Student: The target is class IV adenylate cyclase from Photobacterium kishitanii: MIISEHFEGKFEVALKYRLESKSKCLTILKLMTHEVMLQDNLESDCYFDTAEQHLFAENKSLCIREIERSGIKLWIVKGHQADCCEPTNITDTNKEKSIIKTIDYHILLAIKKTRSLYFVGKFHITFDKLDGLGEFAIMTDDNKLLDGYRSELIILENIIICSGQLMS

The starting minibinder is: MKEIVEKALKKLIIDGNFENYTELKKQFLKELKKEGIDFDDEEIEEIAKAFKEEIIEFLERVM

Tutor: All structures and outcomes here are computed predictions, and real binding may differ.

Student: What does p.Ile44Arg/p.Leu59Tyr/p.Glu60Met do?

Tutor: Predicted binding is stronger, so this variant becomes the incumbent. All three mutations lie in helix 3, where residue 44 makes no lasting contact. Tyr59 keeps leucine's contact with target Ile111, reaches Leu130 and Phe136, and hydrogen-bonds to Asp128. Met60 trades a salt bridge to target Arg18 for packing from Lys16 to Arg18 and on Phe136. Either could explain the gain.

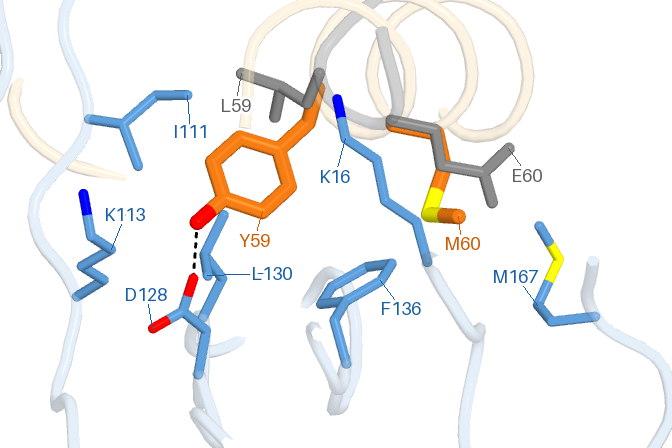
p.Leu59Tyr/p.Glu60Met near target Lys16, Asp128 and Phe136, with old side chains gray, new ones orange and target residues blue. The close-ups each come from a single predicted structure, whose polar contacts are dashed; a bond that most other predictions lack is treated as absent in the text.

Student: And p.Thr22Phe/p.Phe58Gln/p.Val62Leu?

Tutor: The modelled interface improves, and all three are kept. In helix 2, Phe22 reaches target Asp131 and Gly132, where threonine had no steady contact. Gln58 retains only target Phe56, while Leu62 now covers the patch Phe58 occupied: target Tyr47, Phe56, Leu108 and Leu109. The hydrophobic packing seems to pass from one position to another.

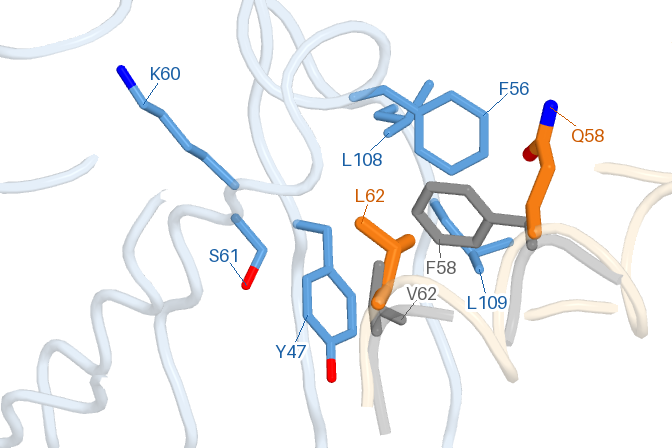
p.Val62Leu/p.Phe58Gln beside target Tyr47, Phe56, Leu108 and Leu109.

Student: How about p.Leu24Thr/p.Ile56Thr/p.Gln58His?

Tutor: This is expected to be a weaker binder, so the incumbent stays. Thr56 loses isoleucine's contact with target Leu133, and binder Tyr21 loses its backbone hydrogen bond to target Ala110. His58 still meets target Phe56, and residue 24 remains marginal. Shrinking two hydrophobic side chains may be the cost.

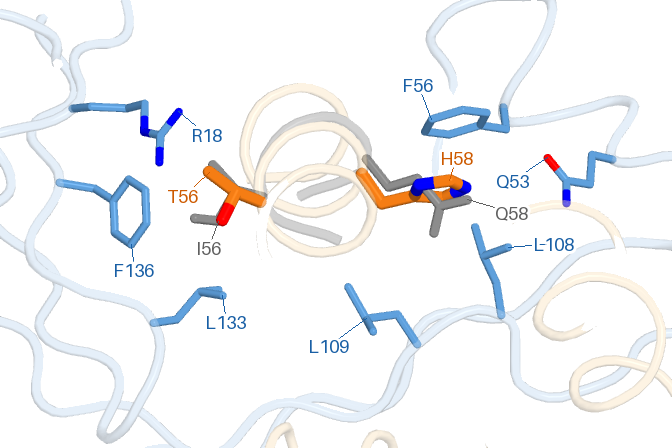
p.Ile56Thr/p.Gln58His with target Phe56, Leu133 and Phe136.

Student: What about p.Leu62His alone?

Tutor: It is predicted to bind more weakly and is dropped. Histidine keeps target Tyr47 and Phe56 but leaves Leu108 and Leu109 for Ser61 and a backbone hydrogen bond to Lys78. A polar ring probably suits those leucines poorly.

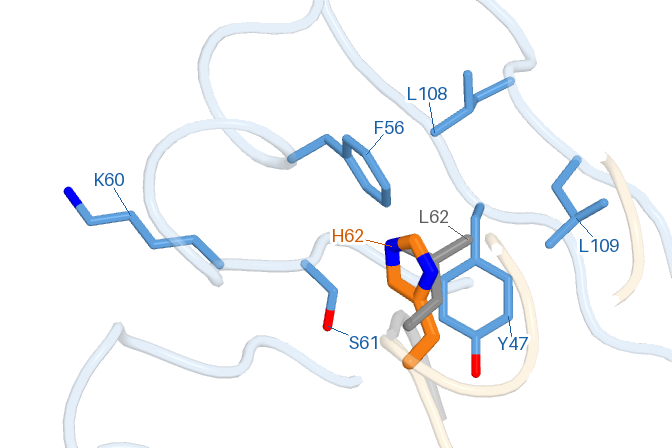
p.Leu62His among target Tyr47, Phe56, Ser61 and Leu108.

Student: What happens with p.Asn20Asp?

Tutor: Predicted binding strengthens, giving a new incumbent. This loop residue already lay against target Lys112. Aspartate adds a negative charge at nearly the same size and forms a salt bridge, the likely source of the gain.

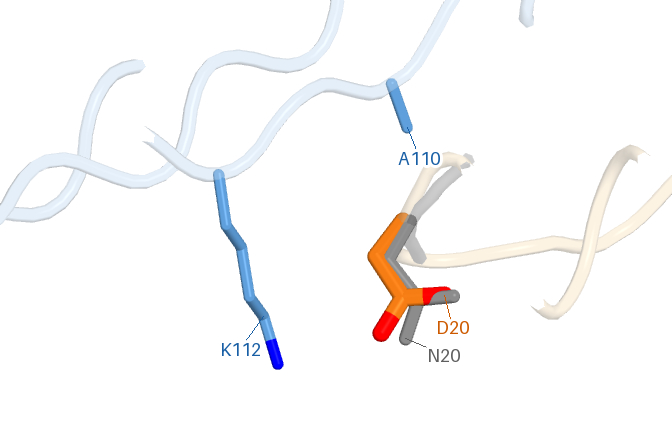
p.Asn20Asp next to target Lys112.

Student: And p.Leu29Phe/p.Arg61Lys/p.Met63Gln?

Tutor: The variant is predicted to bind more tightly and takes over. Residue 29 stays off the interface, and Lys61 rests on target Phe56 as arginine did. Terminal Gln63 keeps methionine's contact with target Ile138 and adds hydrogen bonds to Tyr47, Arg115 and, through the backbone, Lys78. Binder Tyr59 also bonds to target Arg115 and Asp128. This polar network plausibly helps, though no mutation is tested alone.

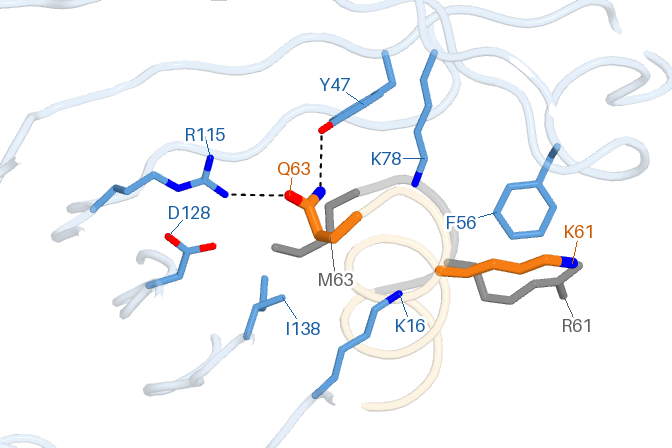
p.Met63Gln/p.Arg61Lys with target Tyr47, Phe56, Arg115 and Ile138.

Student: What does p.Leu24Asn do?

Tutor: The modelled interface deteriorates sharply, and the incumbent stands. Leu24 only grazed target Leu109, so losing that contact explains little. But binder Ile13, Ile14 and Phe18 also lose target His106, Ala51 and Ile107, respectively. Leucine may support the binder's fold, positioning helix 1 and the following loop.

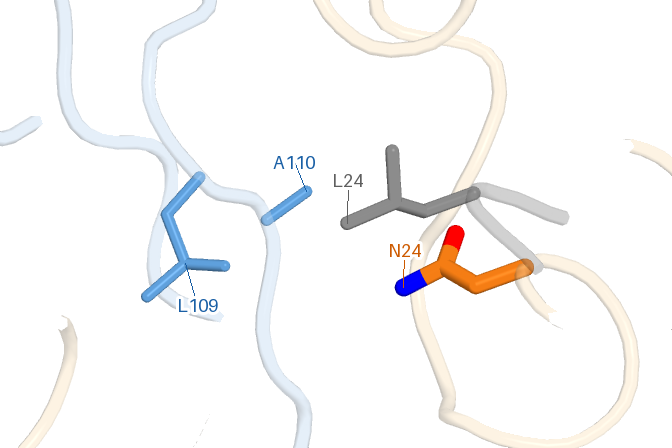
p.Leu24Asn near target Leu109 and Ala110.

Student: How does p.Ile14Tyr/p.Lys52Ser/p.Lys61Ile fare?

Tutor: Predicted binding is much weaker, so it is discarded. The binder shifts on the target, and Ile61 moves from target Phe56 to Tyr47, Ile111 and Leu130. Tyr14 only brushes target Ala51, which isoleucine packed against. Ser52 gains a hydrogen bond to target Arg18, but binder Phe18 loses target Ile107 and Leu109. The new contacts apparently cannot replace the old arrangement.

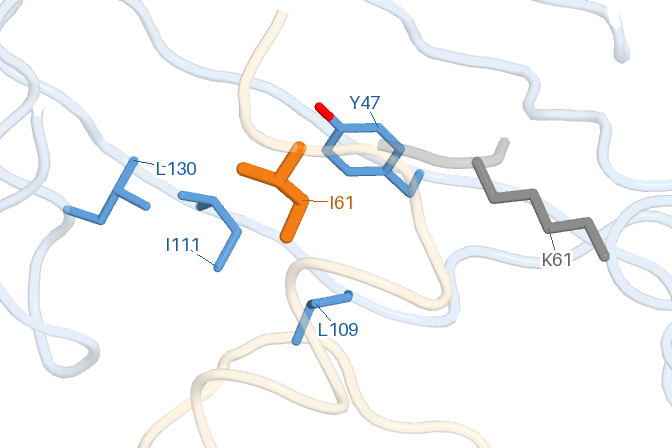
p.Lys61Ile with target Tyr47, Ile111 and Leu130, the old binder overlaid on the new pose.

Student: And p.Ile13Asn?

Tutor: Predicted binding is about the same, and Ile13 stays. Isoleucine, in helix 1, packs on target His106 and Leu108. Asparagine keeps Leu108 and hydrogen-bonds to target Gln53 and the backbone of Ile107 and Leu108, seemingly an even exchange.

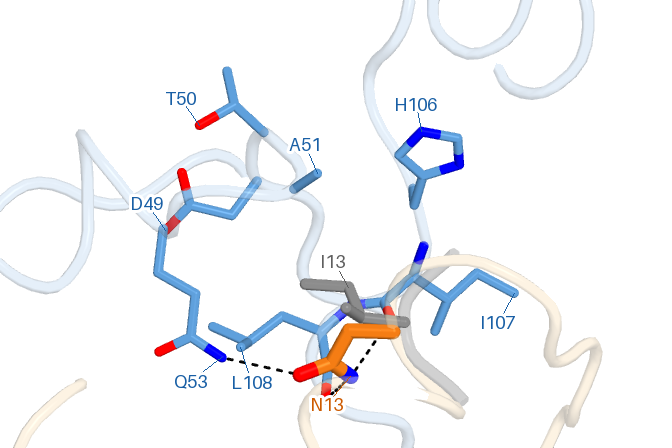
p.Ile13Asn beside target Gln53, His106, Ile107 and Leu108.

Student: What about p.Lys52Val/p.Glu53Trp/p.Met60Glu?

Tutor: This is expected to be a far weaker binder and is set aside. It has no reliable placement, so its contacts are unknown. It replaces Lys52 against target Leu133, Glu53 paired with target Arg18, and Met60 against target Lys16, Phe136, Ile138 and Met167. The starting design tolerated Glu60, so that mutation alone may not explain it.

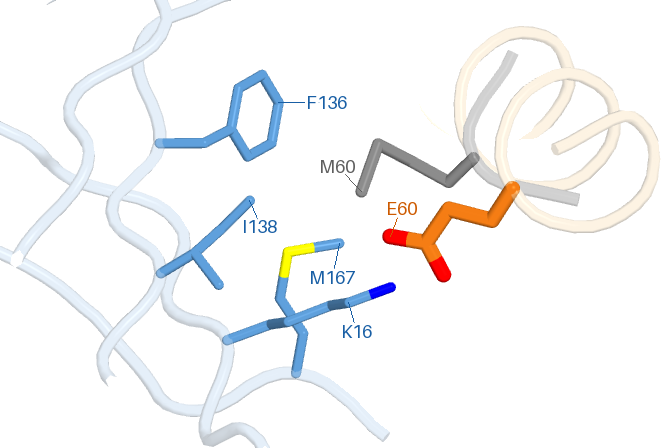
p.Met60Glu with target Lys16, Phe136, Ile138 and Met167.

Student: What does p.Phe18Tyr do?

Tutor: The modelled interface improves, and this becomes the incumbent. The loop's ring still lies on target Ile107, Leu109 and Ala110, and tyrosine adds a hydrogen bond to the Leu108 backbone. Gaining that bond while preserving the packing appears to outweigh losing binder Tyr21's backbone bond to target Ala110.

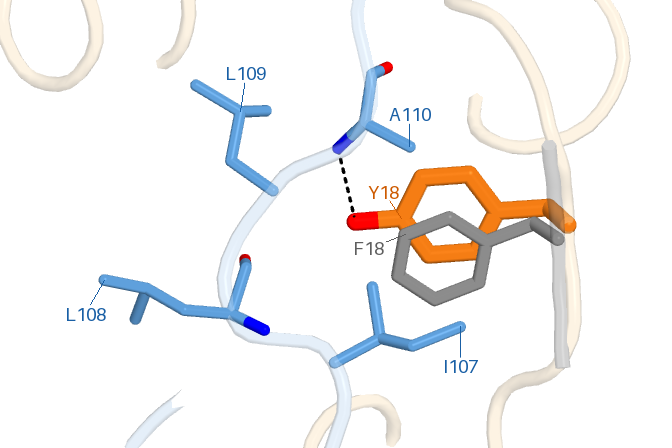
p.Phe18Tyr along target Ile107 to Ala110.

Student: And p.Phe22Arg/p.Leu24Arg/p.Lys61Asn?

Tutor: It is predicted to bind far more weakly, so none is kept. Arg22 abandons target Asp131 and Gly132, while Asn61 stays on target Phe56. Arg24 hydrogen-bonds to the target's Leu108 backbone, but binder Tyr18 loses its own bond there and its packing on Ile107 and Leu109. That fits a supporting role for Leu24, without isolating it.

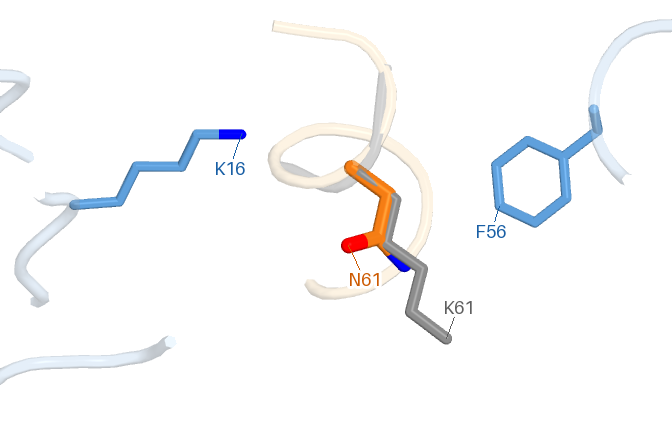
p.Lys61Asn near target Lys16 and Phe56.

Student: How about p.Asp20Glu/p.Gln58Leu/p.Gln63Leu?

Tutor: Predicted binding is much weaker, leaving the incumbent in place. Glu20 still touches target Lys112, and Leu58 adds target Leu109. However, Leu63's side chain cannot make glutamine's hydrogen bonds to target Tyr47 and Arg115, and binder Tyr18 loses its bond to target Leu108. Extra hydrophobic contact seems a poor substitute.

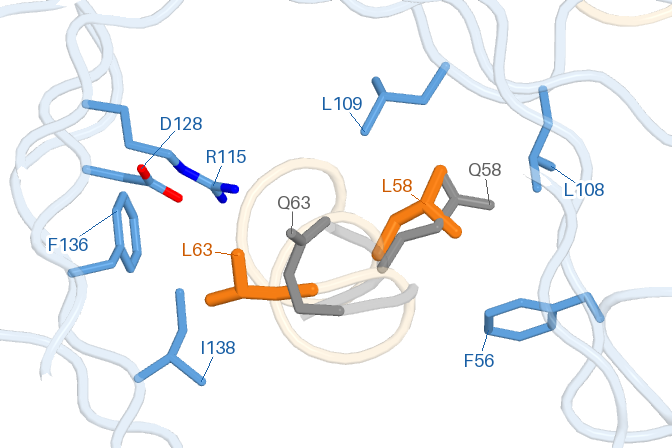
p.Gln63Leu/p.Gln58Leu with target Phe56, Leu109, Arg115 and Ile138.

Student: What happens with p.Asn17Asp?

Tutor: The modelled interface is essentially unchanged, so Asn17 remains. Either side chain at this loop position only skims target Lys101 and Ile107. Unlike at binder position 20, the added charge forms no salt bridge.

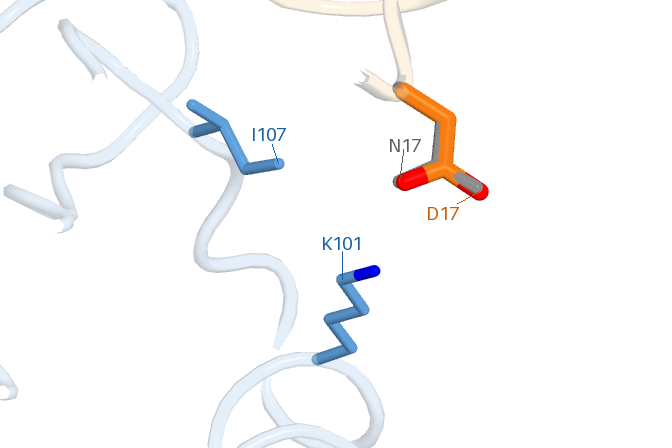
p.Asn17Asp near target Lys101 and Ile107.

Student: And p.Leu62Lys?

Tutor: Lysine is expected to give a weaker binder and is not adopted. It keeps target Tyr47 and Leu109 and gains Ser61, but loses Phe56 and Leu108. Binder Tyr59 also loses its bonds to target Arg115 and Asp128. As with histidine, a polar side chain seems ill suited here.

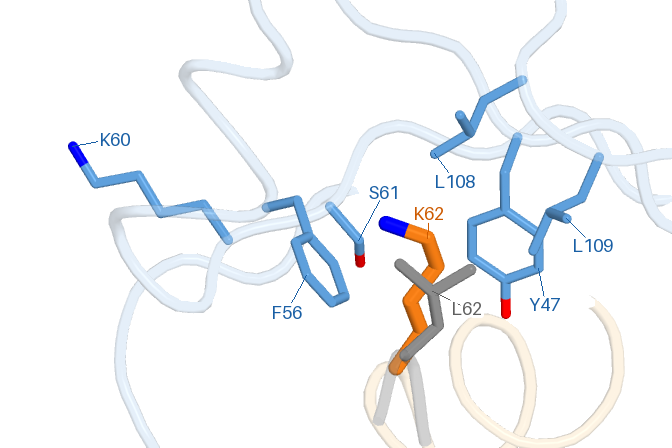
p.Leu62Lys among target Tyr47, Phe56, Ser61 and Leu109.

Student: What about p.Asn17His/p.Tyr21Asp/p.Leu62Ile?

Tutor: The modelled interface deteriorates greatly, and the incumbent holds. His17 loses asparagine's faint contacts, and Asp21 gives up tyrosine's packing on target Gly132 and Leu133. Ile62 keeps target Tyr47 and Phe56 but, like the original valine, misses Leu108 and Leu109. Shape may matter there as well as hydrophobicity, though the blame cannot be divided.

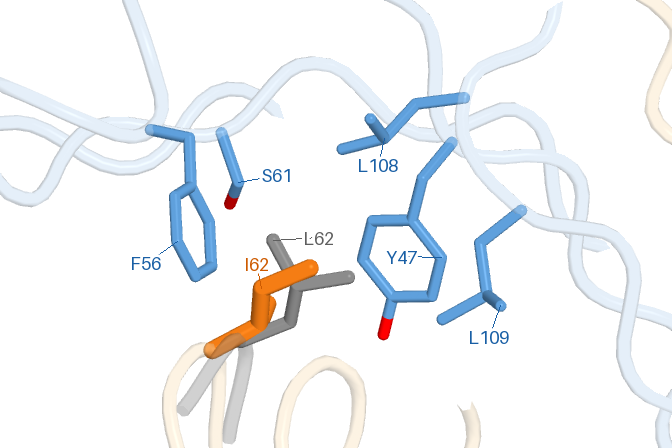
p.Leu62Ile beside target Tyr47, Phe56, Leu108 and Leu109.

Student: Which design is best overall?

Tutor: The incumbent established by p.Phe18Tyr, which is predicted to bind far more tightly than the starting design: MKEIVEKALKKLIIDGNYEDYFELKKQFFKELKKEGIDFDDEEREEIAKAFKEEIIEQYMKLQ

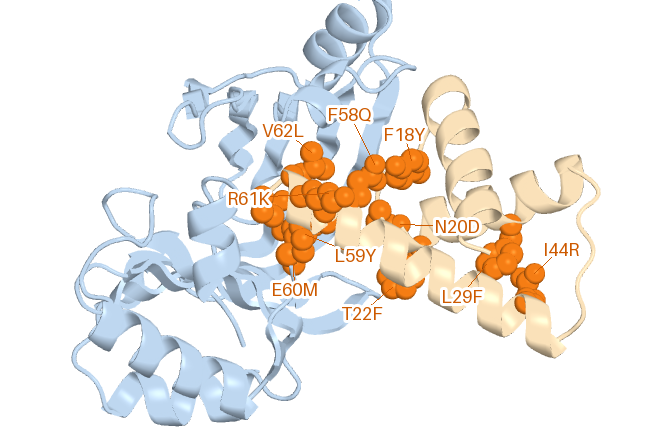
The final complex, with the target pale blue, the binder pale orange and side chains that differ from the start as orange spheres.

Student: So what does this target want from a binder?

Tutor: The predictions favor hydrophobic packing with well-placed hydrogen bonds, much of it from the end of helix 3. Binder Leu62 covers target Tyr47, Phe56, Leu108 and Leu109. Tyr59 packs on target Ile111 and Leu130 while bonding to Arg115 and Asp128, Met60 lies on target Phe136 and Ile138, and Gln63 bonds to target Tyr47 and Arg115. Earlier in the helix, Ile55 and Ile56 meet target Leu133, and Glu53 pairs with target Arg18.

Around the first loop, they favor tyrosine at binder position 18 against target Ile107 to Ala110, and aspartate at 20 facing target Lys112. Aromatic rings at 21 and 22 cover target Asp131 to Leu133, though their evidence comes from combined mutations. Positions 13 and 17 tolerate the substitutions tried singly.

The predictions disfavor polar or charged side chains at 62, and polar replacements for Leu24, even though it hardly touches the target. New contacts are also best avoided when they cost Tyr18 its hold or disturb the hydrogen bonds around target Arg115.